User: What is the target, and where does the binder sit on it?

Model: The target is NusB, a transcription antitermination protein, here from Planctomycetota. The site spans several helices and adjoining loops, mixing aromatic and aliphatic side chains with charged groups and exposed backbone. All structures here are computer models, and effects on binding are predicted from them, not measured.

User: Here is the target sequence: MYRRSKAREVALQLLYRVDLNPSLSKAQVAEFITARINDQISRDFALLLYQQTMQNLSQIDAMLVQSAENWRLPRMAAVDRNLLRLGTFELSHQKETPSEVVLNESIELAKRFGTADSPSFVNGILDKICSTERPKPENA

And here is the starting design, a 90-residue minibinder: PSEEEKIINAIILKQVAVIIKRIRKLLKRLEELREIFPNDSKLRYPAHGYKNELELLKNIDLAPKYKKRALLQLESNAKEVVAEYEKKAQ

Predicted starting complex, target first:
């Protein structure tokens, strides 16, 4: 619970940094995680979140553009854009994490690192993505 | 770092300071436009975001060339919003 929140925070910070410095190396990523997270399980989760979001970035950004109809990605606040990337990855690729947990964690990070507008902005877009990626199951 | 790198970085940092001053003027103008359009979320959201991003970029440990690039992009984004709402205010 607490450990997974820290892993998401560190992954967000890495996503923000690579946006600014595309030369961020694998060694620098590992060092950043190790400096901020003490347990191996949380370190592995932070690395997975960062690496898989980056590996799927084109698909994730396309989903964001589609879901945020009147918002271009460069017009989004940089913190919000990267929170949306991380949350979209989790909603679409990490089905074992309940959608409620992903949304709540993303909103909490938006409160901590974004502006007063960030929580509602992030929630609105992730909620729409959740509806697409996690449709309510058909009961048999 | 080489002496050439130190000289180049010093030049870039002076340019960064100038760019920051220009962004502050744009942020001030955005606040004035928000008084004209107080209920426009398409203005409020980026105005808050650009102010927040400026403070993050000022404080991040980042090579001067990447800081300059990010600040120029921020300036460009803020200019676009200001220009849009200047027309709307006329």
């Amino acid at each position: 619970m607490y450990r997974r929140s820290k892993a998401r925070e560190v992954a967000l910070q890495l996503l923000y940094r690579v946006d600014l410095n595309p030369s961020l190396s694998k060694a620098q990523v590992a060092e950043f995680i190790t400096a901020r997270i003490n347990d191996q399980i949380s370190r592995d989760f932070a690395l997975l979140l960062y690496q898989q979001t980056m590996q799927n970035l084109s698909q994730i950004d396309a989903m964001l553009v589609q879901s945020a109809e009147n918002w271009r990605l460069p017009r989004m606040a940089a913190v919000d854009r990267n929170l949306l990337r991380l949350g979209t990855f989790e909603l679409s690729h990490q089905k074992e994490t309940p959608s409620e947990v992903v949304l709540n964690e993303s909103i909490e990070l938006a409160k901590r690192f974004g502006t007063a507008d960030s929580p509602s902005f992030v929630n609105g877009i992730l909620d729409k993505i959740c509806s697409t990626e996690r449709p309510k199951p058909e009961n048999a | 770092p080489s002496e050439e790198e130190k000289i180049i970085n010093a030049i870039i940092l002076k340019q960064v300071a100038v760019i920051i001053k220009r962004i502050r003027k744009l942020l001030k103008r955005l606040e004035e436009l928000r008084e004209i359009f107080p209920n426009d979320s398409k203005l409020r959201y980026p105005a808050h975001g650009y102010k927040n991003e400026l403070e993050l970029l000022k404080n991040i440990d980042l090579a001067p060339k990447y800081k300059k690039r990010a600040l120029l992009q921020l300036e460009s984004n803020a200019k676009e919003v200001v220009a849009e709402y200047e027309k709307k205010a006329q």

The binder's Ala78, in helix 3, makes no steady contact with the target. Is complex formation favoured or disfavoured by Ala78Ile?

Model: Strongly disfavoured, by prediction, and the model cannot place the mutant reliably. With no contact to lose, the cause may be indirect: bulky, branched isoleucine could disturb the binder's own packing.

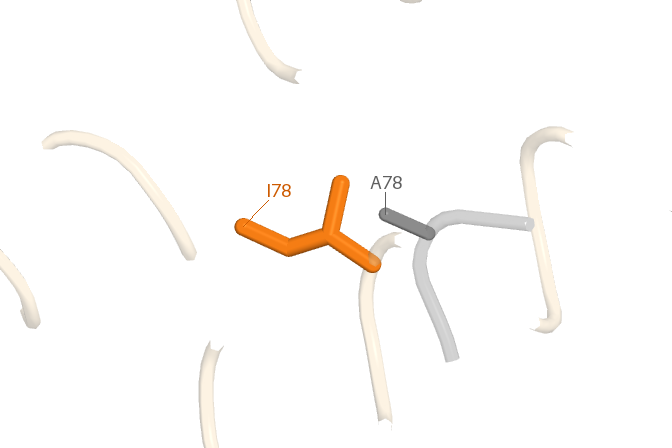
Ala78Ile is shown with no target residue close enough to draw; close-ups colour the old side chain gray, the new one orange and target residues blue. Only one of the repeated predictions is pictured each time, with dashes for its possible hydrogen bonds; the discussion ignores those that don't recur across predictions.

User: Pro1, at the binder's tip, also lacks a steady contact. Would Pro1Met hurt the binder's grip?

Model: No, predicted binding holds about steady. Methionine doesn't engage the target either, so the starting design remains the running best.

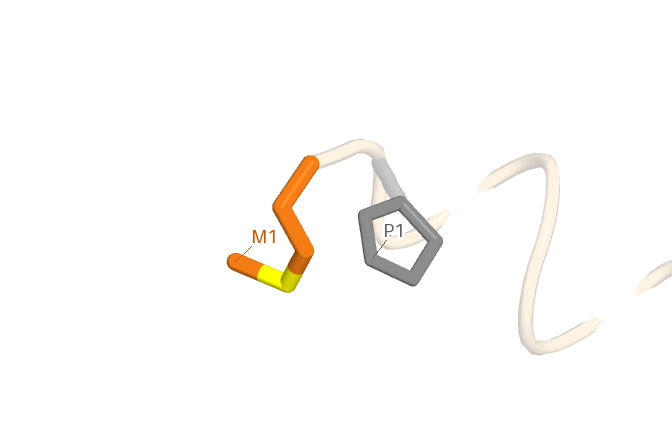
Pro1Met is shown with the old binder laid onto the new pose and no target residue within drawing range.

User: In helix 3, Arg69 grazes the target's Leu20 and Pro22, and Glu84 forms a salt bridge with its Arg75. Is Arg69Ser/Glu84Met likely to strengthen binding?

Model: No, it is predicted to weaken it greatly, and no dependable pose emerges. Methionine cannot pair with arginine's charge, a plausible cost, though Arg69Ser may share the blame.

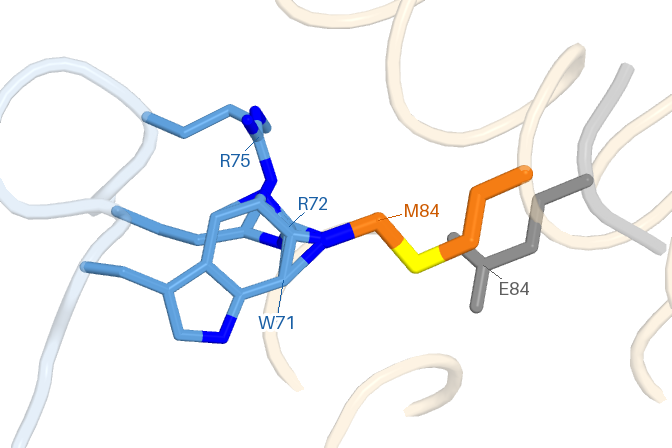
Glu84Met is shown with the target's Trp71, Arg72 and Arg75.

User: Leu56, in helix 2, brushes the target's Tyr16 and Val79. Tyr66, in helix 3, lies against its Asn21 and Pro22 and hydrogen-bonds to Ser23. Does Leu56Trp/Tyr66Met favour the complex?

Model: It is predicted to disfavour it. Trp56 packs against the target's Tyr16, Val79 and Phe113, and the binder's Asp61 gains a backbone hydrogen bond to Arg17, but Met66 keeps only Asn21. Losing tyrosine's ring and hydroxyl may outweigh the gains, though neither change is isolated.

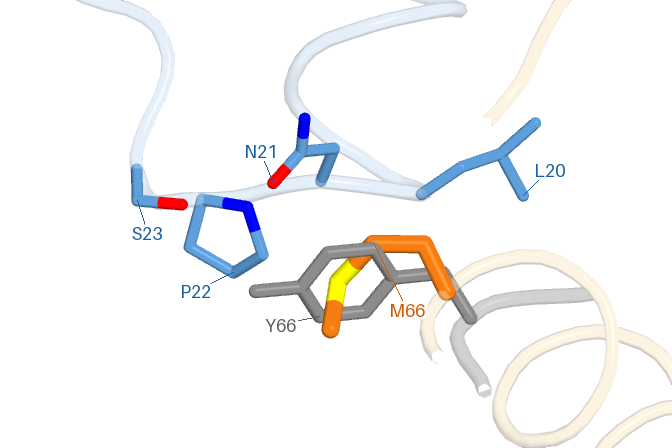
Tyr66Met is shown with the target's Leu20, Asn21, Pro22 and Ser23.

User: Ile60, in a binder loop, rests on the target's Tyr16. Would Ile60Trp hurt the grip?

Model: Yes, predicted binding is much weaker. Tryptophan rests on Tyr16 too, so the contacts don't explain the drop. The loop may accommodate such a large ring poorly.

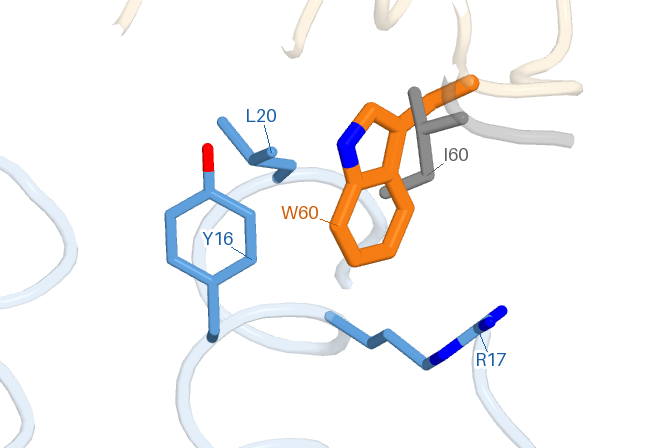
Ile60Trp is shown with the target's Tyr16, Arg17 and Leu20.

User: Glu53, in helix 2, only skims the target's Tyr16 and Ala78. Is Glu53Tyr likely to strengthen binding?

Model: No, the prediction is far weaker binding, with an uncertain placement. A rigid ring may not fit here, or the lost negative charge may matter.

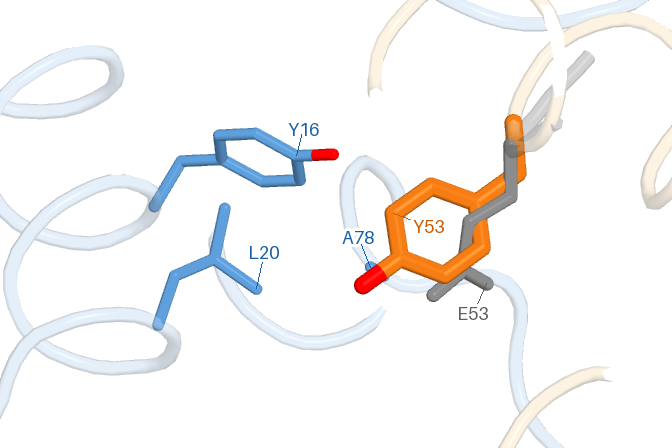
Glu53Tyr is laid onto the earlier design's pose, beside the target's Tyr16, Leu20 and Ala78.

User: Arg44, in helix 2, forms a salt bridge with the target's Asp117, while Glu80, in helix 3, pairs with its Arg72 and Arg75. Is the complex favoured or disfavoured by Arg44Gln/Glu80Thr?

Model: Heavily disfavoured in the model, which finds no convincing arrangement. Both replacements are neutral, so lost charge pairing is a likely reason, but their shares cannot be separated.

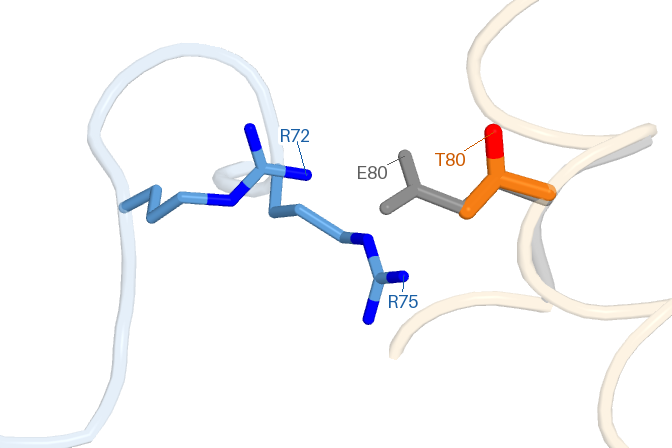
Glu80Thr is laid onto the earlier design's pose, beside the target's Arg72 and Arg75.

User: Leu57, in helix 2, sits against the target's Leu20. Would Leu57Ile weaken the hold?

Model: No, binding is expected to stay about level. Isoleucine keeps that contact, while the binder's Ile60 also meets Leu20 and its Glu53 meets the target's Ala78. A similarly sized hydrophobic group seems to serve equally well, and the running best is unchanged.

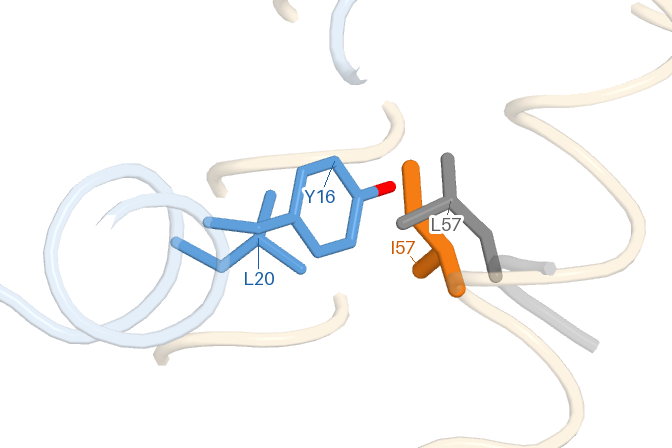
Leu57Ile is shown with the target's Tyr16 and Leu20.

User: Back at Glu53, with its light touch on the target's Tyr16 and Ala78, is Glu53Phe likely to strengthen binding?

Model: No, it is expected to weaken it sharply, with no trustworthy pose. Phenylalanine lacks tyrosine's hydroxyl yet fares similarly, which points to ring bulk or the missing carboxylate.

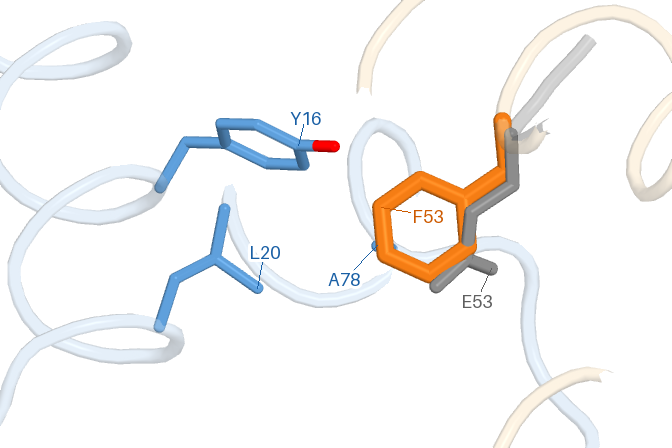
Glu53Phe is laid onto the earlier design's pose, beside the target's Tyr16, Leu20 and Ala78.

User: Gly49, in helix 2, just reaches the target's Ala77 and Thr115, and Leu57 contacts its Leu20. Does Gly49Arg/Leu57Met favour the complex?

Model: It is predicted to disfavour it strongly, leaving the docking unresolved. Glycine lets a helix approach closely, and arginine may find no room there, although a contribution from Leu57Met can't be excluded.

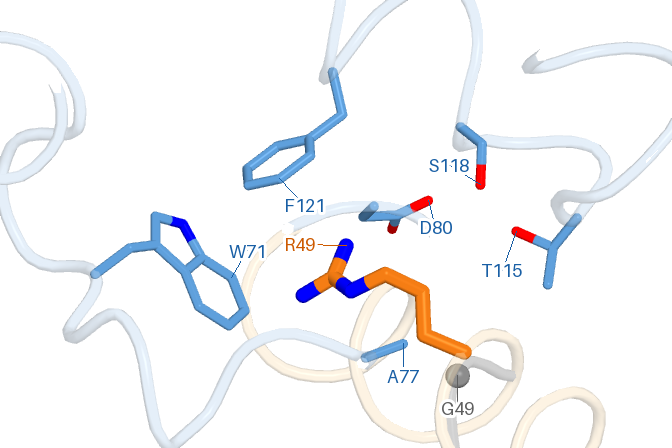
Gly49Arg is shown with target residues including Trp71, Ala77, Asp80 and Thr115.

User: Leu56 lightly touches the target's Tyr16 and Val79, and Ala70, in helix 3, grazes its Leu20. Would Leu56Met/Ala70Phe hurt the grip?

Model: Yes, severely, according to the model, which settles on no clear pose. Crowding by phenylalanine is plausible, since it is much the bigger jump in size, but either change could be responsible.

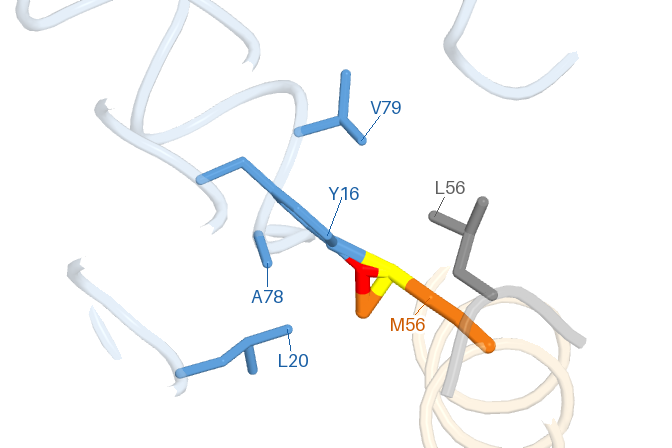
Leu56Met is shown with the target's Tyr16, Leu20, Ala78 and Val79.

User: Asp61, in a loop, brushes the target's Arg17, and Asn77, in helix 3, hydrogen-bonds to the backbone of its Pro74. Is Asp61His/Asn77Glu likely to strengthen binding?

Model: No, computed binding is far weaker and the pose is unreliable. Glutamate cannot donate asparagine's hydrogen bond to a backbone carbonyl, and histidine removes a negative charge near Arg17. Either loss could matter.

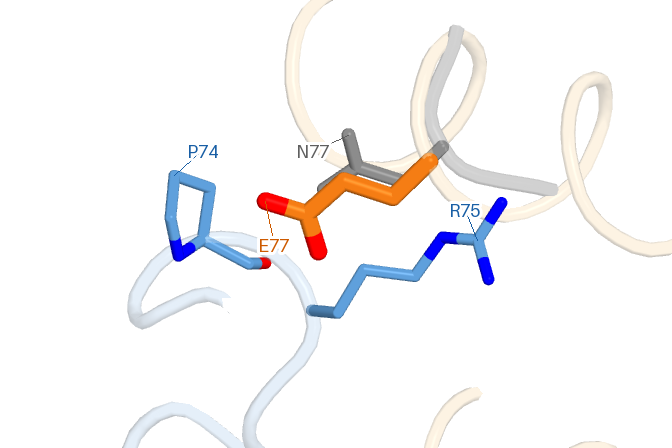
Asn77Glu is laid onto the earlier design's pose, beside the target's Pro74 and Arg75.

User: Tyr45, in helix 2, nestles among the target's Trp71, Met76, Asp80, Asp117 and Phe121, hydrogen-bonding to Asp80 and the Ala77 backbone. Is the complex favoured or disfavoured by Tyr45Met?

Model: Disfavoured, by prediction. Methionine still touches Trp71, Asp117 and Phe121 but loses the rest, including the hydrogen bonds. The binder's Tyr50 and Glu53 gain hydrogen bonds to the target backbone at Arg75 and Ala78, respectively, apparently without compensating. This pocket seems to want a polar tip as well as hydrophobic bulk.

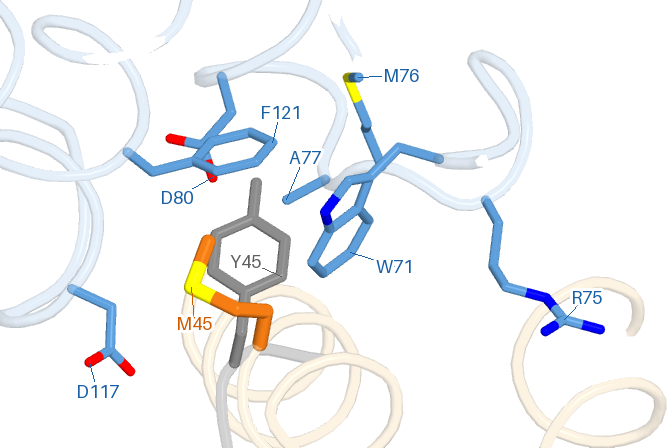
Tyr45Met is shown with target residues including Trp71, Met76, Ala77, Asp80 and Phe121.

User: Glu53 makes only glancing contact with the target's Tyr16 and Ala78. Would Glu53Asp hurt the grip?

Model: No, it is predicted to improve it, and this mutant becomes the running best. Aspartate packs against the target's Ala77 and Ala78 and hydrogen-bonds to the Ala78 backbone. Being one carbon shorter probably positions the carboxylate better, which fits the poor showing of the large, uncharged rings here.

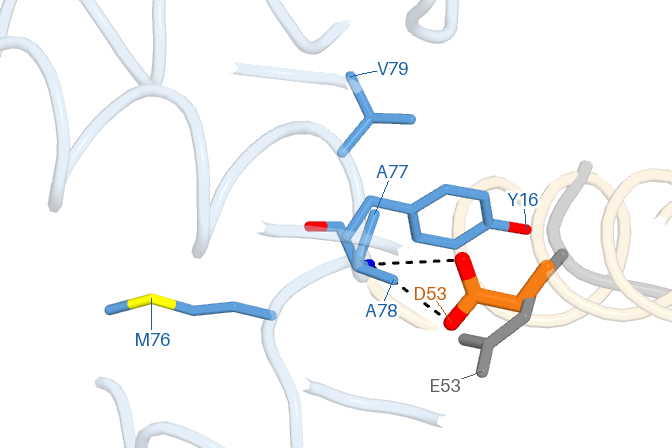
Glu53Asp is shown with the target's Tyr16, Met76, Ala77, Ala78 and Val79.

User: With Asp53 in place, Tyr45 still occupies its pocket, and His48, also in helix 2, touches the target's Thr115 and hydrogen-bonds to its Asp117. Is Tyr45His/His48Asn likely to strengthen binding?

Model: No, it is expected to weaken it. His45 keeps the target's Trp71, Asp117 and Phe121, and Asn48 keeps Thr115, but the hydrogen bonds at both positions disappear. Added contacts from the binder's Lys42, Arg44 and Tyr50 don't make up the difference. Histidine may be too short to reach tyrosine's partners, echoing methionine's losses, though His48Asn could contribute.

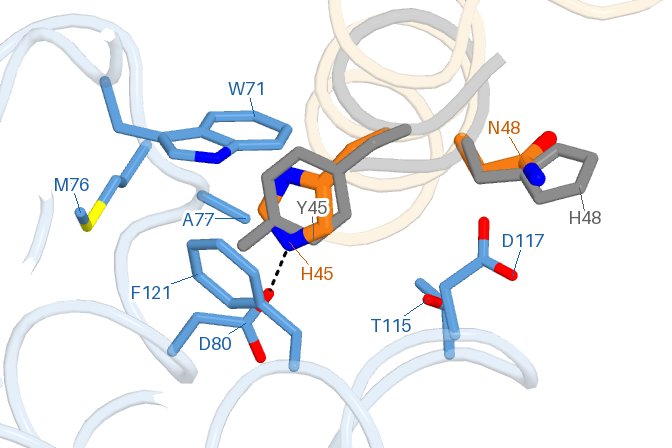
Tyr45His/His48Asn is shown with target residues including Trp71, Asp80, Thr115 and Asp117.

User: In helix 2, Pro46 lies against the target's Trp71, and Asn52 against its Thr115. Does Pro46Tyr/Asn52His favour the complex?

Model: Yes, by prediction, so both changes join Asp53 in the running best. Tyr46 touches the target's Trp71 and Arg75, while His52 packs against Gly114 and Thr115 and hydrogen-bonds to the Phe113 backbone. Elsewhere, the binder's Tyr50 and Glu80 pick up polar contacts with Arg75, and its Tyr66 meets Pro22. Packing is lost between Tyr45 and the target's Asp117, and between Asp53 and its Ala78. The rings probably help by covering more surface, and removing proline may steady the helix, but neither change can be credited alone.

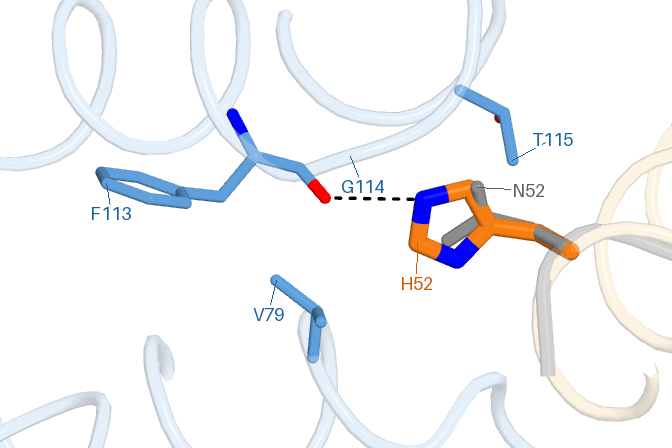
Asn52His is shown with the target's Val79, Phe113, Gly114 and Thr115.

User: Arg24, in helix 1, has no steady target contact. Would Arg24Glu hurt the grip?

Model: No, predicted binding is about the same. Glutamate also stays clear of the target, which probably explains why reversing the charge matters little. The change is not kept.

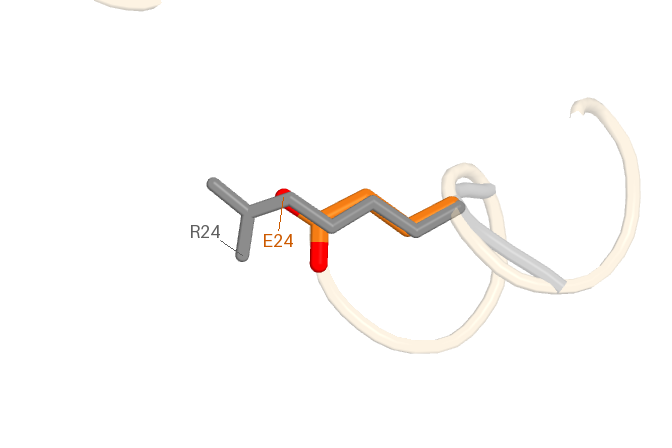
Arg24Glu is shown with no target residue near enough to draw.

User: Which design is best overall?

Model: The Pro46Tyr/Asn52His/Glu53Asp mutant, which has a confidently modelled interface and is predicted to bind far better than the start. Its sequence is: PSEEEKIINAIILKQVAVIIKRIRKLLKRLEELREIFPNDSKLRYYAHGYKHDLELLKNIDLAPKYKKRALLQLESNAKEVVAEYEKKAQ

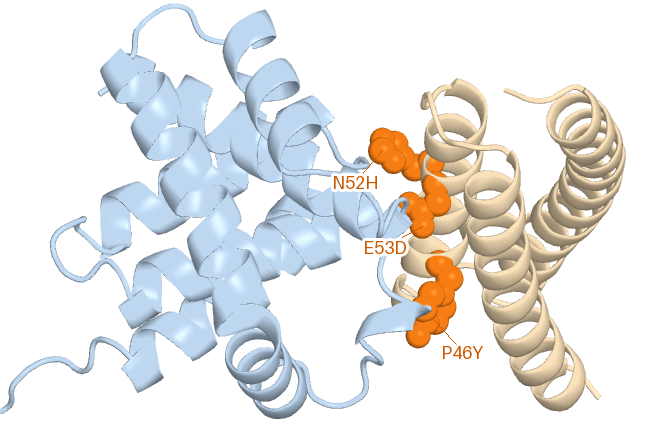
The final complex shows the target in pale blue and the binder in pale orange, with side chains that differ from the start as orange spheres.

User: What does this target want from a binder?

Model: The predictions favour a closely fitted helix 2, with tyrosine at 45 packing by the target's Trp71 and Phe121 while hydrogen-bonding to its Asp80, and a short carboxylate at 53 meeting its Ala78 backbone. As a pair, Tyr46 and His52 extend that surface.

They also support keeping the binder's Arg44 and His48 facing Asp117, Glu80 and Glu84 facing Arg75, Asn77 at the Pro74 backbone, and Tyr66 by Pro22, though this evidence comes from combined changes. Position 57 accepts leucine or isoleucine against the target's Leu20.

The predictions argue against large rings at binder positions 53 and 60, isoleucine at 78 and replacing Tyr45, and more tentatively against enlarging Gly49 or Ala70 or removing the salt bridges.